# Mutations in a minibinder against a histidine kinase/HSP90-like ATPase domain

The target was a histidine kinase/HSP90-like ATPase domain-containing protein.

Target sequence: MSTARQTRPADGTGVRSAAGARAHAEATVRARWDSEGRTPHQQDMIDLSLVVSELVTNAILHGGGLAGFEVRTTGEGVRISVHDHSDVIPEAAGGTGELPAVHRGSGYGWPLVIRLARDIDVRRRPGGGKTVSVLVPLRDAPA

Starting binder sequence: MSVREKRLLIELARKIRRNAERLEEVLGQEPSADADKEIGELLYRIGADAQLIGNIIEMYRGSQ

A model of the two together, with the target as the first chain:
């Protein structure tokens, strides 16, 4: 008796878990840096893994599922975009512009994301759901 | 490994500990749909954080 019957067949068209997202983001960055003869800074790769894990876990647990995951390298680092199925935009308590660490929608992961990433952007998607997009700064490793 | 990186790993371990403590509390409650949902979420988060710790440690061993 094998575990083949426990495979998830129907929606295996891409990244589906926090672990898969981390592996994809790491591979994308290392491939791009390697093609240019560069090595990414290890501290920043750890930060990337933390941010990706938190964003994807939030989409899976609180966003109605992971609708998509994109990694785009930039001159400053890596832009991570996580698409989910929930139109609910994380909000600051009281609506005054700060992102509070409250238990609704924000979870334990928002303080980590705010600390490690920049240019946090949250927008509704035209076809439903939302996109959370962040920039993780990424330097080259020391010579 | 830097002090900063060790602190991040310790934060993950503390998240696992807090989630495991909450799991213990929920497992002691009467069964309900809300409890089942929370158990699933806690287990997912604990597993994801544990795997992340392992991956970060392997990054250091792979570089060594």
């Amino acid at each position: 008796m094998s575990t083949a019957r426990q495979t998830r067949p129907a929606d295996g068209t891409g990244v589906r878990s926090a672990a898969g997202a981390r592996a994809h983001a790491e591979a994308t960055v290392r491939a791009r840096w390697d093609s240019e003869g560069r090595t990414p800074h290890q501290q920043d790769m750890i930060d990337l893994s933390l941010v990706v894990s938190e964003l994807v876990t939030n989409a899976i647990l609180h966003g109605g599922g992971l609708a998509g995951f994109e990694v785009r390298t930039t001159g400053e680092g890596v832009r991570i975009s996580v698409h989910d199925h929930s139109d609910v935009i994380p909000e600051a308590a009281g609506g005054t512009g700060e992102l509070p660490a409250v238990h609704r929608g924000s979870g334990y992961g928002w303080p980590l994301v705010i600390r490690l990433a920049r240019d946090i952007d949250v927008r509704r998607r035209p076809g439903g759901g939302k996109t959370v997009s962040v920039l993780v700064p990424l330097r080259d490793a020391p010579a | 490994m830097s002090v900063r990186e060790k602190r991040l790993l310790i934060e993950l371990a503390r998240k696992i500990r807090r989630n495991a403590e909450r799991l213990e509390e929920v497992l002691g409650q009467e069964p309900s749909a809300d409890a089942d949902k929370e158990i699933g979420e806690l287990l997912y988060r604990i597993g994801a954080d544990a795997q992340l710790i392992g991956n970060i440690i392997e990054m250091y061993r792979g570089s060594q």

All structures and changes in binding described here were predicted by computation, and none was measured.

## Step 1: Leu8Thr and Tyr60Trp

Leu8Thr in the binder's first helix and Tyr60Trp in its second together strengthened predicted binding. Thr8 kept leucine's contact with target Leu50. Tyr60 had rested against target Gln42 and Ile46, whereas Trp60 only grazed Gln42, and binder Glu5 lost its packing against target Gln43. These thinner contacts did not explain the gain, and neither mutation could be credited alone. The double mutant became the incumbent, the design on which further mutations were made.

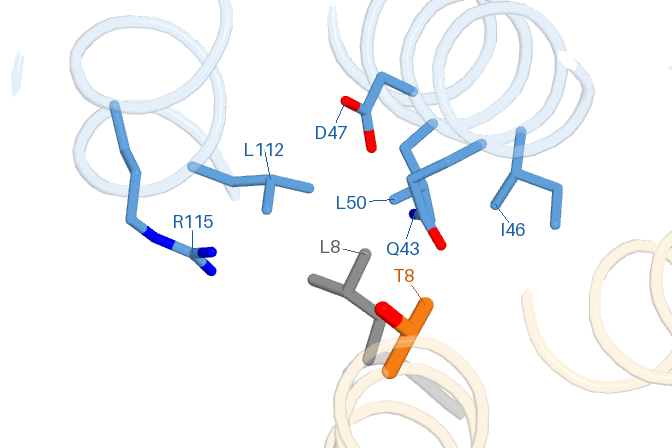
Leu8Thr, with the old side chain in gray, the new one in orange and target residues, including Gln43, Ile46 and Leu50, in blue. Here and below, any dashes link polar atoms that lie close in one sampled model; the text goes by what most predictions agree on, which may be fewer bonds.

## Step 2: Glu41Asp

With Glu41Asp, in the second helix, the modelled interaction became much weaker. Glu41 had lain against target Leu61, and the variant could not be placed reliably on the target. Aspartate keeps the charge but is one methylene shorter, so reach toward Leu61 may have mattered. Glu41 was retained.

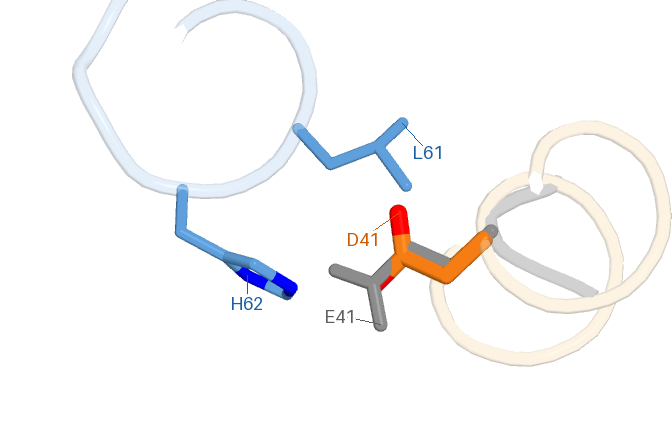
Glu41Asp, overlaid on the earlier design's pose, beside target Leu61 and His62.

## Step 3: Ala48Met and Leu52Arg

The second-helix pair Ala48Met and Leu52Arg made predicted binding much weaker and was discarded. Ala48 had only brushed target Arg22 and Thr57, while Leu52 had nestled among target Arg22, Ser49 and Leu50. No dependable binding geometry emerged for the variant. A positive charge beside Arg22 was a plausible cause, although crowding by the larger methionine could also have contributed.

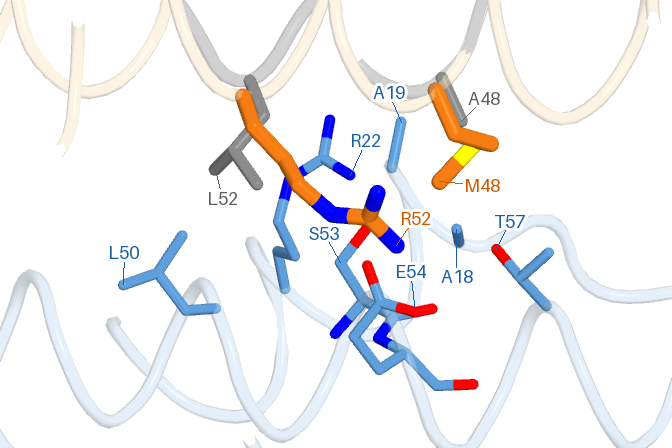
Ala48Met and Leu52Arg, overlaid on the earlier design's pose, near target Arg22, Leu50, Ser53 and Thr57.

## Step 4: Ala48Asn

Ala48Asn made the modelled interaction stronger. Where alanine had offered only a methyl group, asparagine formed hydrogen bonds with target Arg22, Ser53 and Thr57. Its compact amide can both donate and accept such bonds, which probably suited this polar patch. Asn48 joined the incumbent.

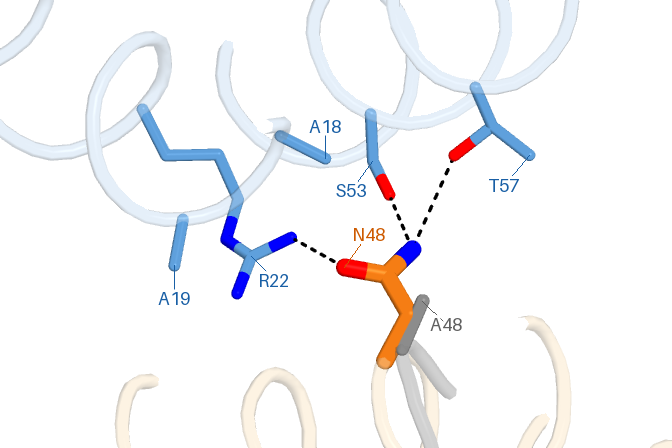
Ala48Asn with target Arg22, Ser53 and Thr57.

## Step 5: Arg4Glu

Predicted binding was about the same after Arg4Glu, near the start of the first helix. Arg4 had leaned on target Gln43 and formed a salt bridge with target Asp47, but also lay near the target's positive Arg139. Glutamate kept the Gln43 contact and placed a negative charge near Asp47. Tolerance of this reversal suggested that arginine's attraction and repulsion brought little net benefit. The incumbent stood.

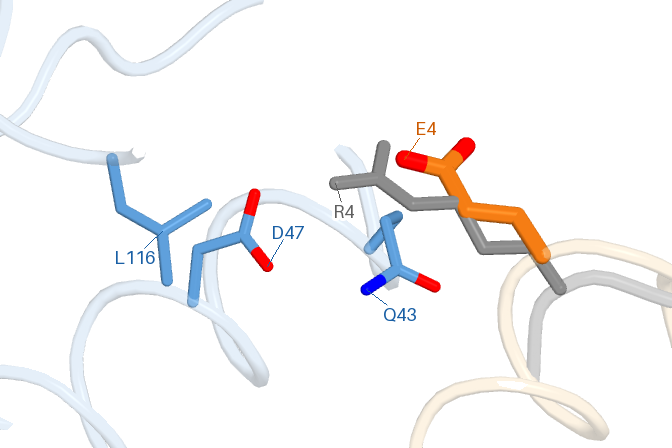
Arg4Glu with target Gln43, Asp47 and Leu116.

## Step 6: Leu12Lys

Leu12Lys, in the first helix, greatly weakened the modelled interaction. Leu12 had made a hydrophobic contact with target Leu50, and with lysine the binder's position became uncertain. Bringing a charged group onto this nonpolar surface probably cost too much in lost hydration. Leu12 stayed.

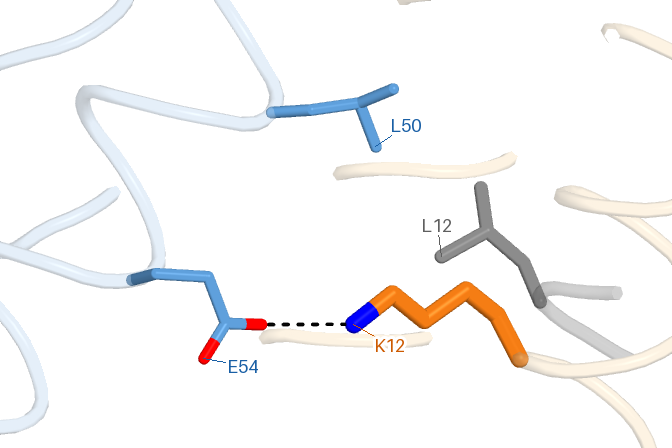
Leu12Lys beside target Leu50 and Glu54.

## Step 7: Arg4Gly

Arg4Gly left predicted binding essentially unchanged. Glycine gave up both the salt bridge to target Asp47 and the proximity to target Arg139, and scarcely reached target Gln43. Binder Thr8 meanwhile gained packing against target Ile46. The Arg4 side chain again appeared dispensable, but its removal brought no advantage and was not adopted.

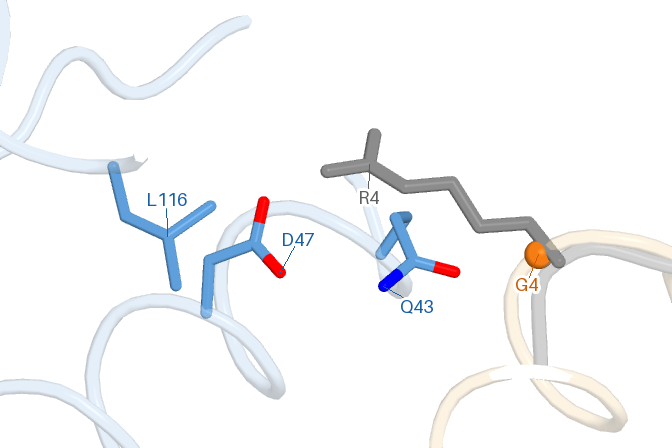
Arg4Gly near target Gln43, Asp47 and Leu116.

## Step 8: Met59Val and Ser63Pro

Together, Met59Val and Ser63Pro, toward the end of the second helix, weakened predicted binding. Met59 had skimmed a broad target patch including Glu26, Gln42, Met45 and Ile46, whereas valine settled against Gln42 alone. Proline lost serine's light touch on Gln42, and binder Asn48 lost its hydrogen bonds to target Arg22 and Ser53. Valine and especially proline are poor helix formers, so either may have shifted the helix. Neither was kept.

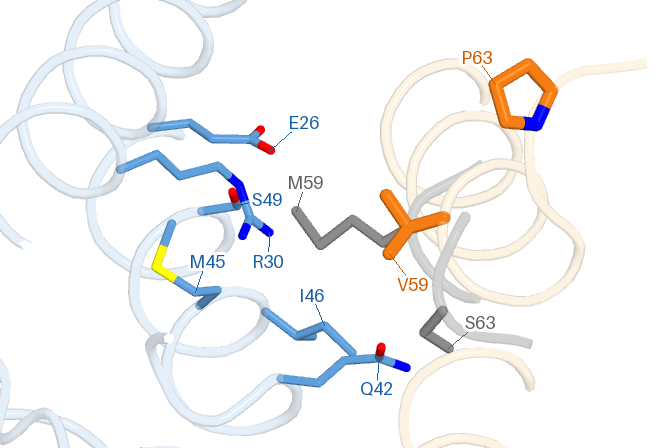
Met59Val and Ser63Pro with target Glu26, Arg30, Gln42, Met45, Ile46 and Ser49.

## Step 9: Arg4His and Ile56Leu

The modelled interaction got weaker with Arg4His and Ile56Leu, and the pair was dropped. His4 lost the salt bridge to target Asp47 but added a hydrogen bond to target Gln43. In the second helix, Leu56 still met target Ile46, while binder Met59 gained packing against target Met45 and binder Leu52 lost target Leu50. Given the earlier tolerance at position 4, the altered branching at position 56 was the likelier cause, though it was not tested alone.

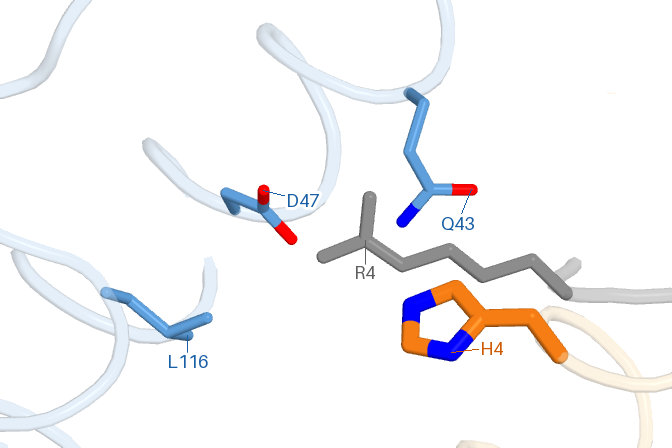
Arg4His with target Gln43, Asp47 and Leu116.

## Step 10: Thr8Ser

Predicted binding was stronger with Thr8Ser, which entered the incumbent. Threonine had packed against target Leu50, whereas serine hydrogen-bonded to target Gln43. Removing the methyl branch may have freed the hydroxyl to turn toward a polar partner, an exchange apparently worth more than the lost packing.

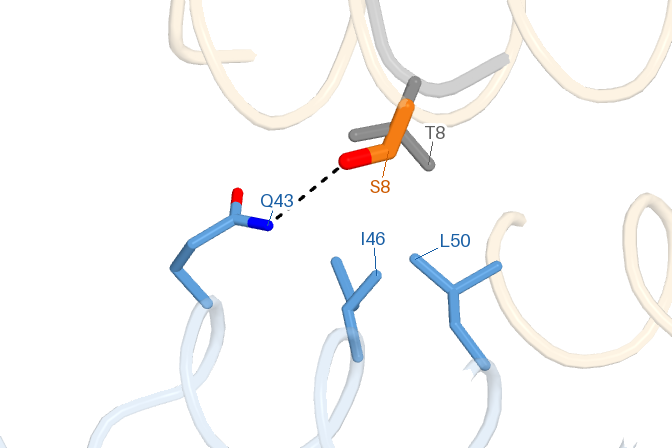
Thr8Ser among target Gln43, Ile46 and Leu50.

## Step 11: Glu11Gln and Gln51Trp

Combining Glu11Gln in the first helix with Gln51Trp in the second made the modelled interaction far weaker. Neutral Gln11 lost the salt bridge to target Arg115 and found no stable partner. Trp51 traded a hydrogen bond to target Arg22 for contact with target Ala19. Either polar loss, or tryptophan's bulk, could have been responsible, and separating binder Asp49 from the similarly charged target Glu54 did not compensate. The incumbent was unchanged.

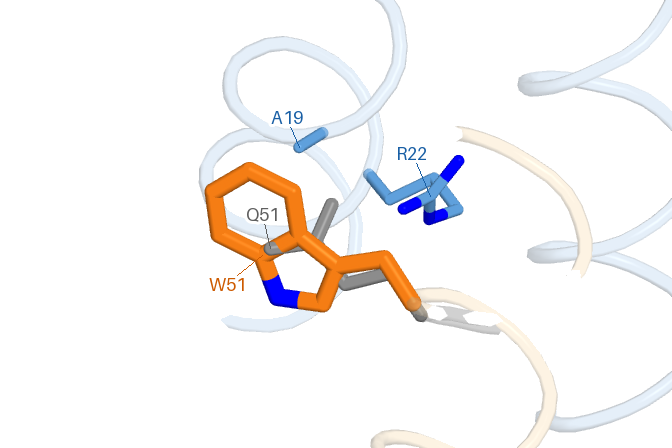
Gln51Trp beside target Ala19 and Arg22.

## Step 12: Glu5Gln and Glu41Leu

Glu5Gln and Glu41Leu, one in each helix, gave much weaker predicted binding and were rejected. Gln5 stayed against target Ile46 but lost glutamate's hydrogen bond to target Gln42 and a backbone hydrogen bond with target Gln43. Leu41 preserved the contact with target Leu61, and binder Met59 gained a backbone hydrogen bond with Gln42. The bonds lost at position 5 offered the most visible explanation, although removing negative charge at either site could have mattered.

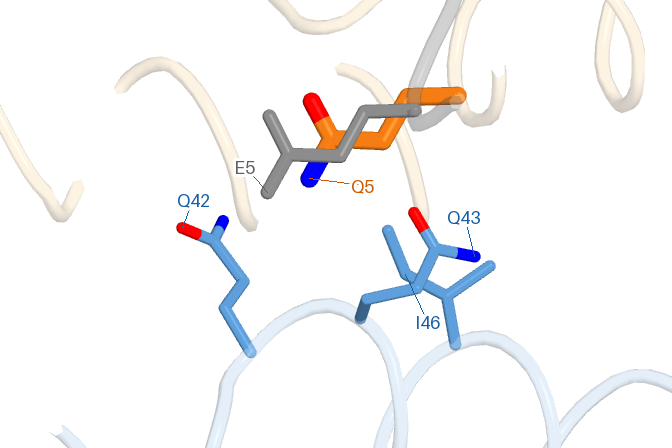
Glu5Gln with target Gln42, Gln43 and Ile46.

## Step 13: Arg4His and Gln51Tyr

After Arg4His and Gln51Tyr, the modelled interaction was much weaker. Of arginine's contacts, His4 kept only the packing against target Gln43. Tyr51, like tryptophan before it, lay against target Ala19 and gave up the hydrogen bond to target Arg22. The repetition suggested that an aromatic ring fitted poorly at position 51, although both variants carried a second mutation. The incumbent remained in place.

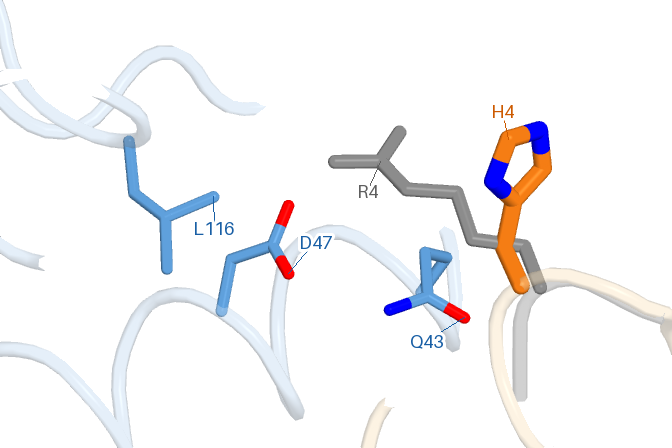
Arg4His near target Gln43, Asp47 and Leu116.

## Step 14: Glu11Leu and Asn55Glu

Glu11Leu in the first helix and Asn55Glu in the second strengthened predicted binding, and both were carried forward. Leu11 exchanged the salt bridge to target Arg115 for hydrophobic contact with target Leu112. Asn55 had hardly reached target Arg22, but the longer, negatively charged glutamate formed a salt bridge with it. Binder Leu52 also gained packing against target Ser49, while binder Gln51 lost its hydrogen bond to Arg22.

The gain could not be divided between the mutations. It did indicate that the Arg115 bridge and the Gln51 hydrogen bond were replaceable when other contacts formed.

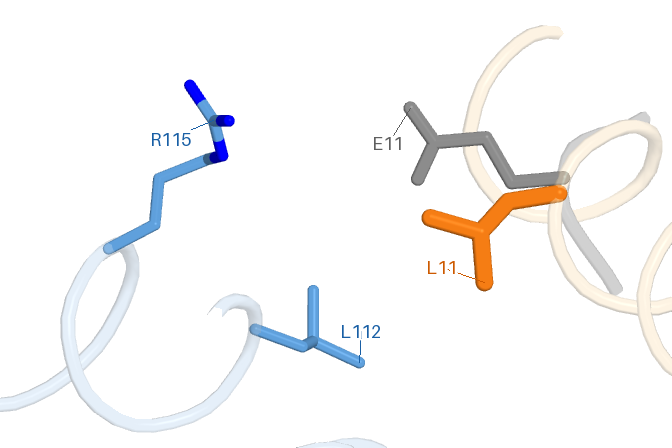
Glu11Leu beside target Leu112 and Arg115.

## Step 15: Glu55Leu

The modelled interaction became far weaker with Glu55Leu. Leucine could not form the salt bridge and made only glancing contact with target Arg22, Glu26 and Ser49. Binder Gln51 regained its hydrogen bond to Arg22, without making up the loss. This single mutation suggested that the polar surroundings favored a carboxylate over a hydrophobic group, and Glu55 was kept.

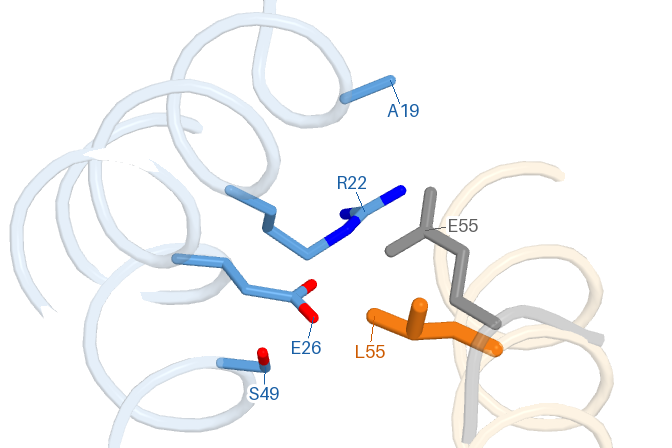
Glu55Leu with target Ala19, Arg22, Glu26 and Ser49.

## Step 16: Leu11Pro and Tyr44Ile

Leu11Pro with Tyr44Ile sharply weakened predicted binding, so neither was retained. Pro11 lost the contact with target Leu112. In the second helix, Tyr44 had covered target Thr57, Ile60 and Leu61 and hydrogen-bonded to the backbone of target Ala18, whereas isoleucine reached only Leu61.

Binder Arg4 also lost its contacts, while binder Arg45 gained a salt bridge to target Glu54 and binder Trp60 settled against target Gln42 and Ile46. This rearrangement could have reflected distortion of the first helix by proline, loss of the tyrosine anchor, or both.

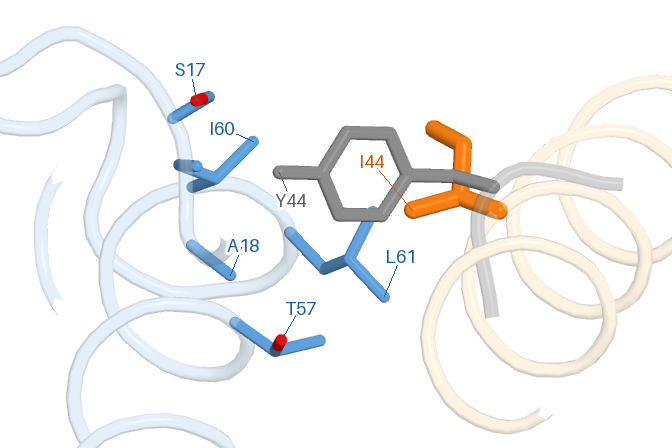
Tyr44Ile with target Ala18, Thr57, Ile60 and Leu61.

## Step 17: Arg45Ser and Leu52Asp

Predicted binding was far weaker for the second-helix pair Arg45Ser and Leu52Asp. Arg45 had stretched across target Thr57 and Leu61 and hydrogen-bonded to target His62, but serine merely brushed the first two. Asp52 gained a salt bridge to target Arg22 and a hydrogen bond to target Ser49 while losing target Leu50. The new polar bonds apparently could not repay what was lost at one or both sites, and the incumbent held.

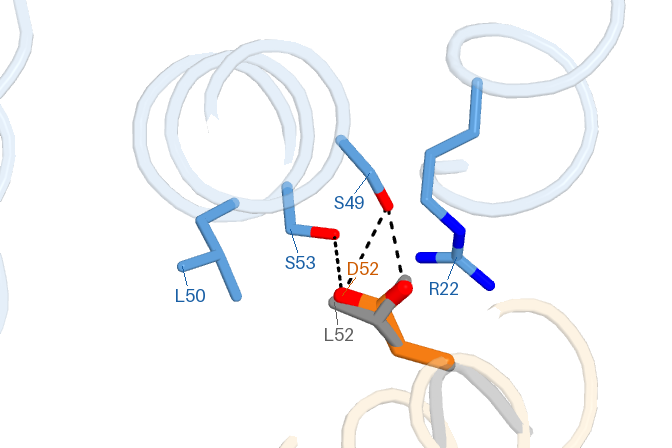
Leu52Asp among target Arg22, Ser49, Leu50 and Ser53.

## Step 18: Arg4Glu

Arg4Glu, repeated on the updated incumbent, left the modelled interaction about as strong as before. Glutamate kept the packing against target Gln43 and lost both the bridge to target Asp47 and the repulsion from target Arg139. Charge at this position again seemed to matter little, and Arg4 remained.

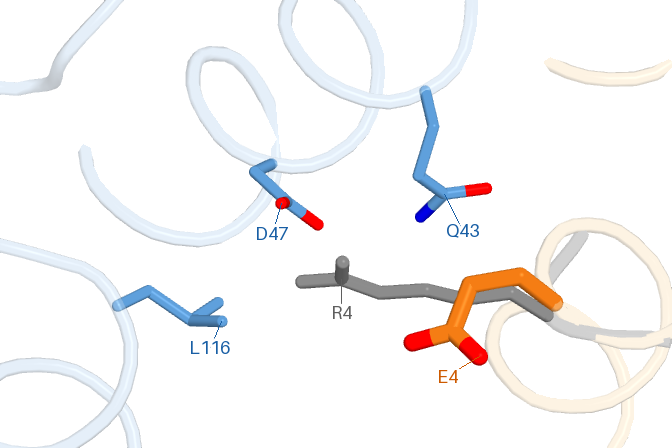
Arg4Glu beside target Gln43, Asp47 and Leu116.

## Step 19: Ser63Thr

Ser63Thr, near the binder's C-terminus, made no appreciable difference to predicted binding and was not adopted. Serine had hydrogen-bonded to target Gln42, which threonine only grazed. A bond at the end of a helix, where water can readily compete, probably contributed little.

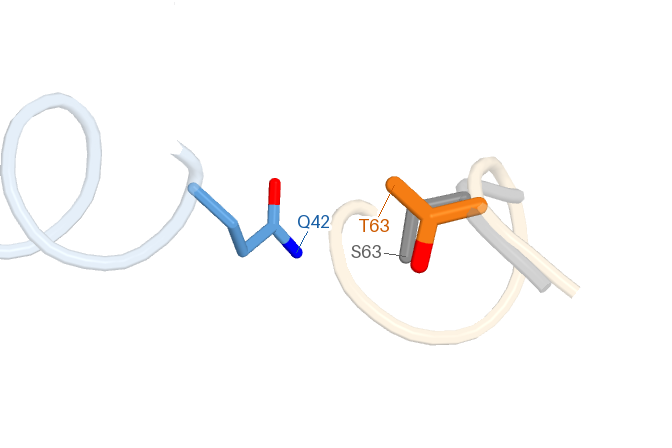
Ser63Thr beside target Gln42.

## The final design and what the predictions favor

The best design was the incumbent from step 14, whose predicted binding was far stronger than that of the start and whose interface was modelled with confidence. It carried Leu8Ser, Glu11Leu, Ala48Asn, Asn55Glu and Tyr60Trp.

Final binder sequence: MSVREKRSLILLARKIRRNAERLEEVLGQEPSADADKEIGELLYRIGNDAQLIGEIIEMWRGSQ

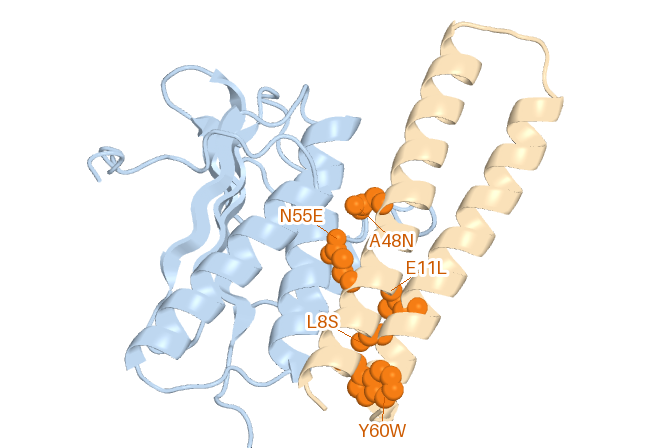
The final complex, with the target in pale blue, the binder in pale orange and side chains that differ from the start as orange spheres.

The predictions favored hydrophobic side chains against the target's nonpolar residues: binder Leu12 and Leu52 on Leu50, Ile56 on Ile46 and Leu11 on Leu112. Around target Leu61, they favored the reach of binder Glu41, Tyr44 and Arg45. Of these positions, only 12 and 41 were tested alone, so the other preferences were less certain.

The target's polar patches called for matching partners. Single mutations supported a small hydroxyl at binder position 8 for Gln43, an amide at 48 for Arg22, Ser53 and Thr57, and a carboxylate at 55 for Arg22. Paired mutations also pointed to keeping binder Glu5 beside target Gln42 and Gln43. Binder position 4 tolerated glutamate or glycine, and position 63 tolerated threonine.

The predictions disfavored lysine at binder position 12, the shorter acid at 41 and leucine at 55. More tentatively, they argued against a charge at 52, aromatic rings at 51, smaller side chains at 44 and 45, and proline in either helix.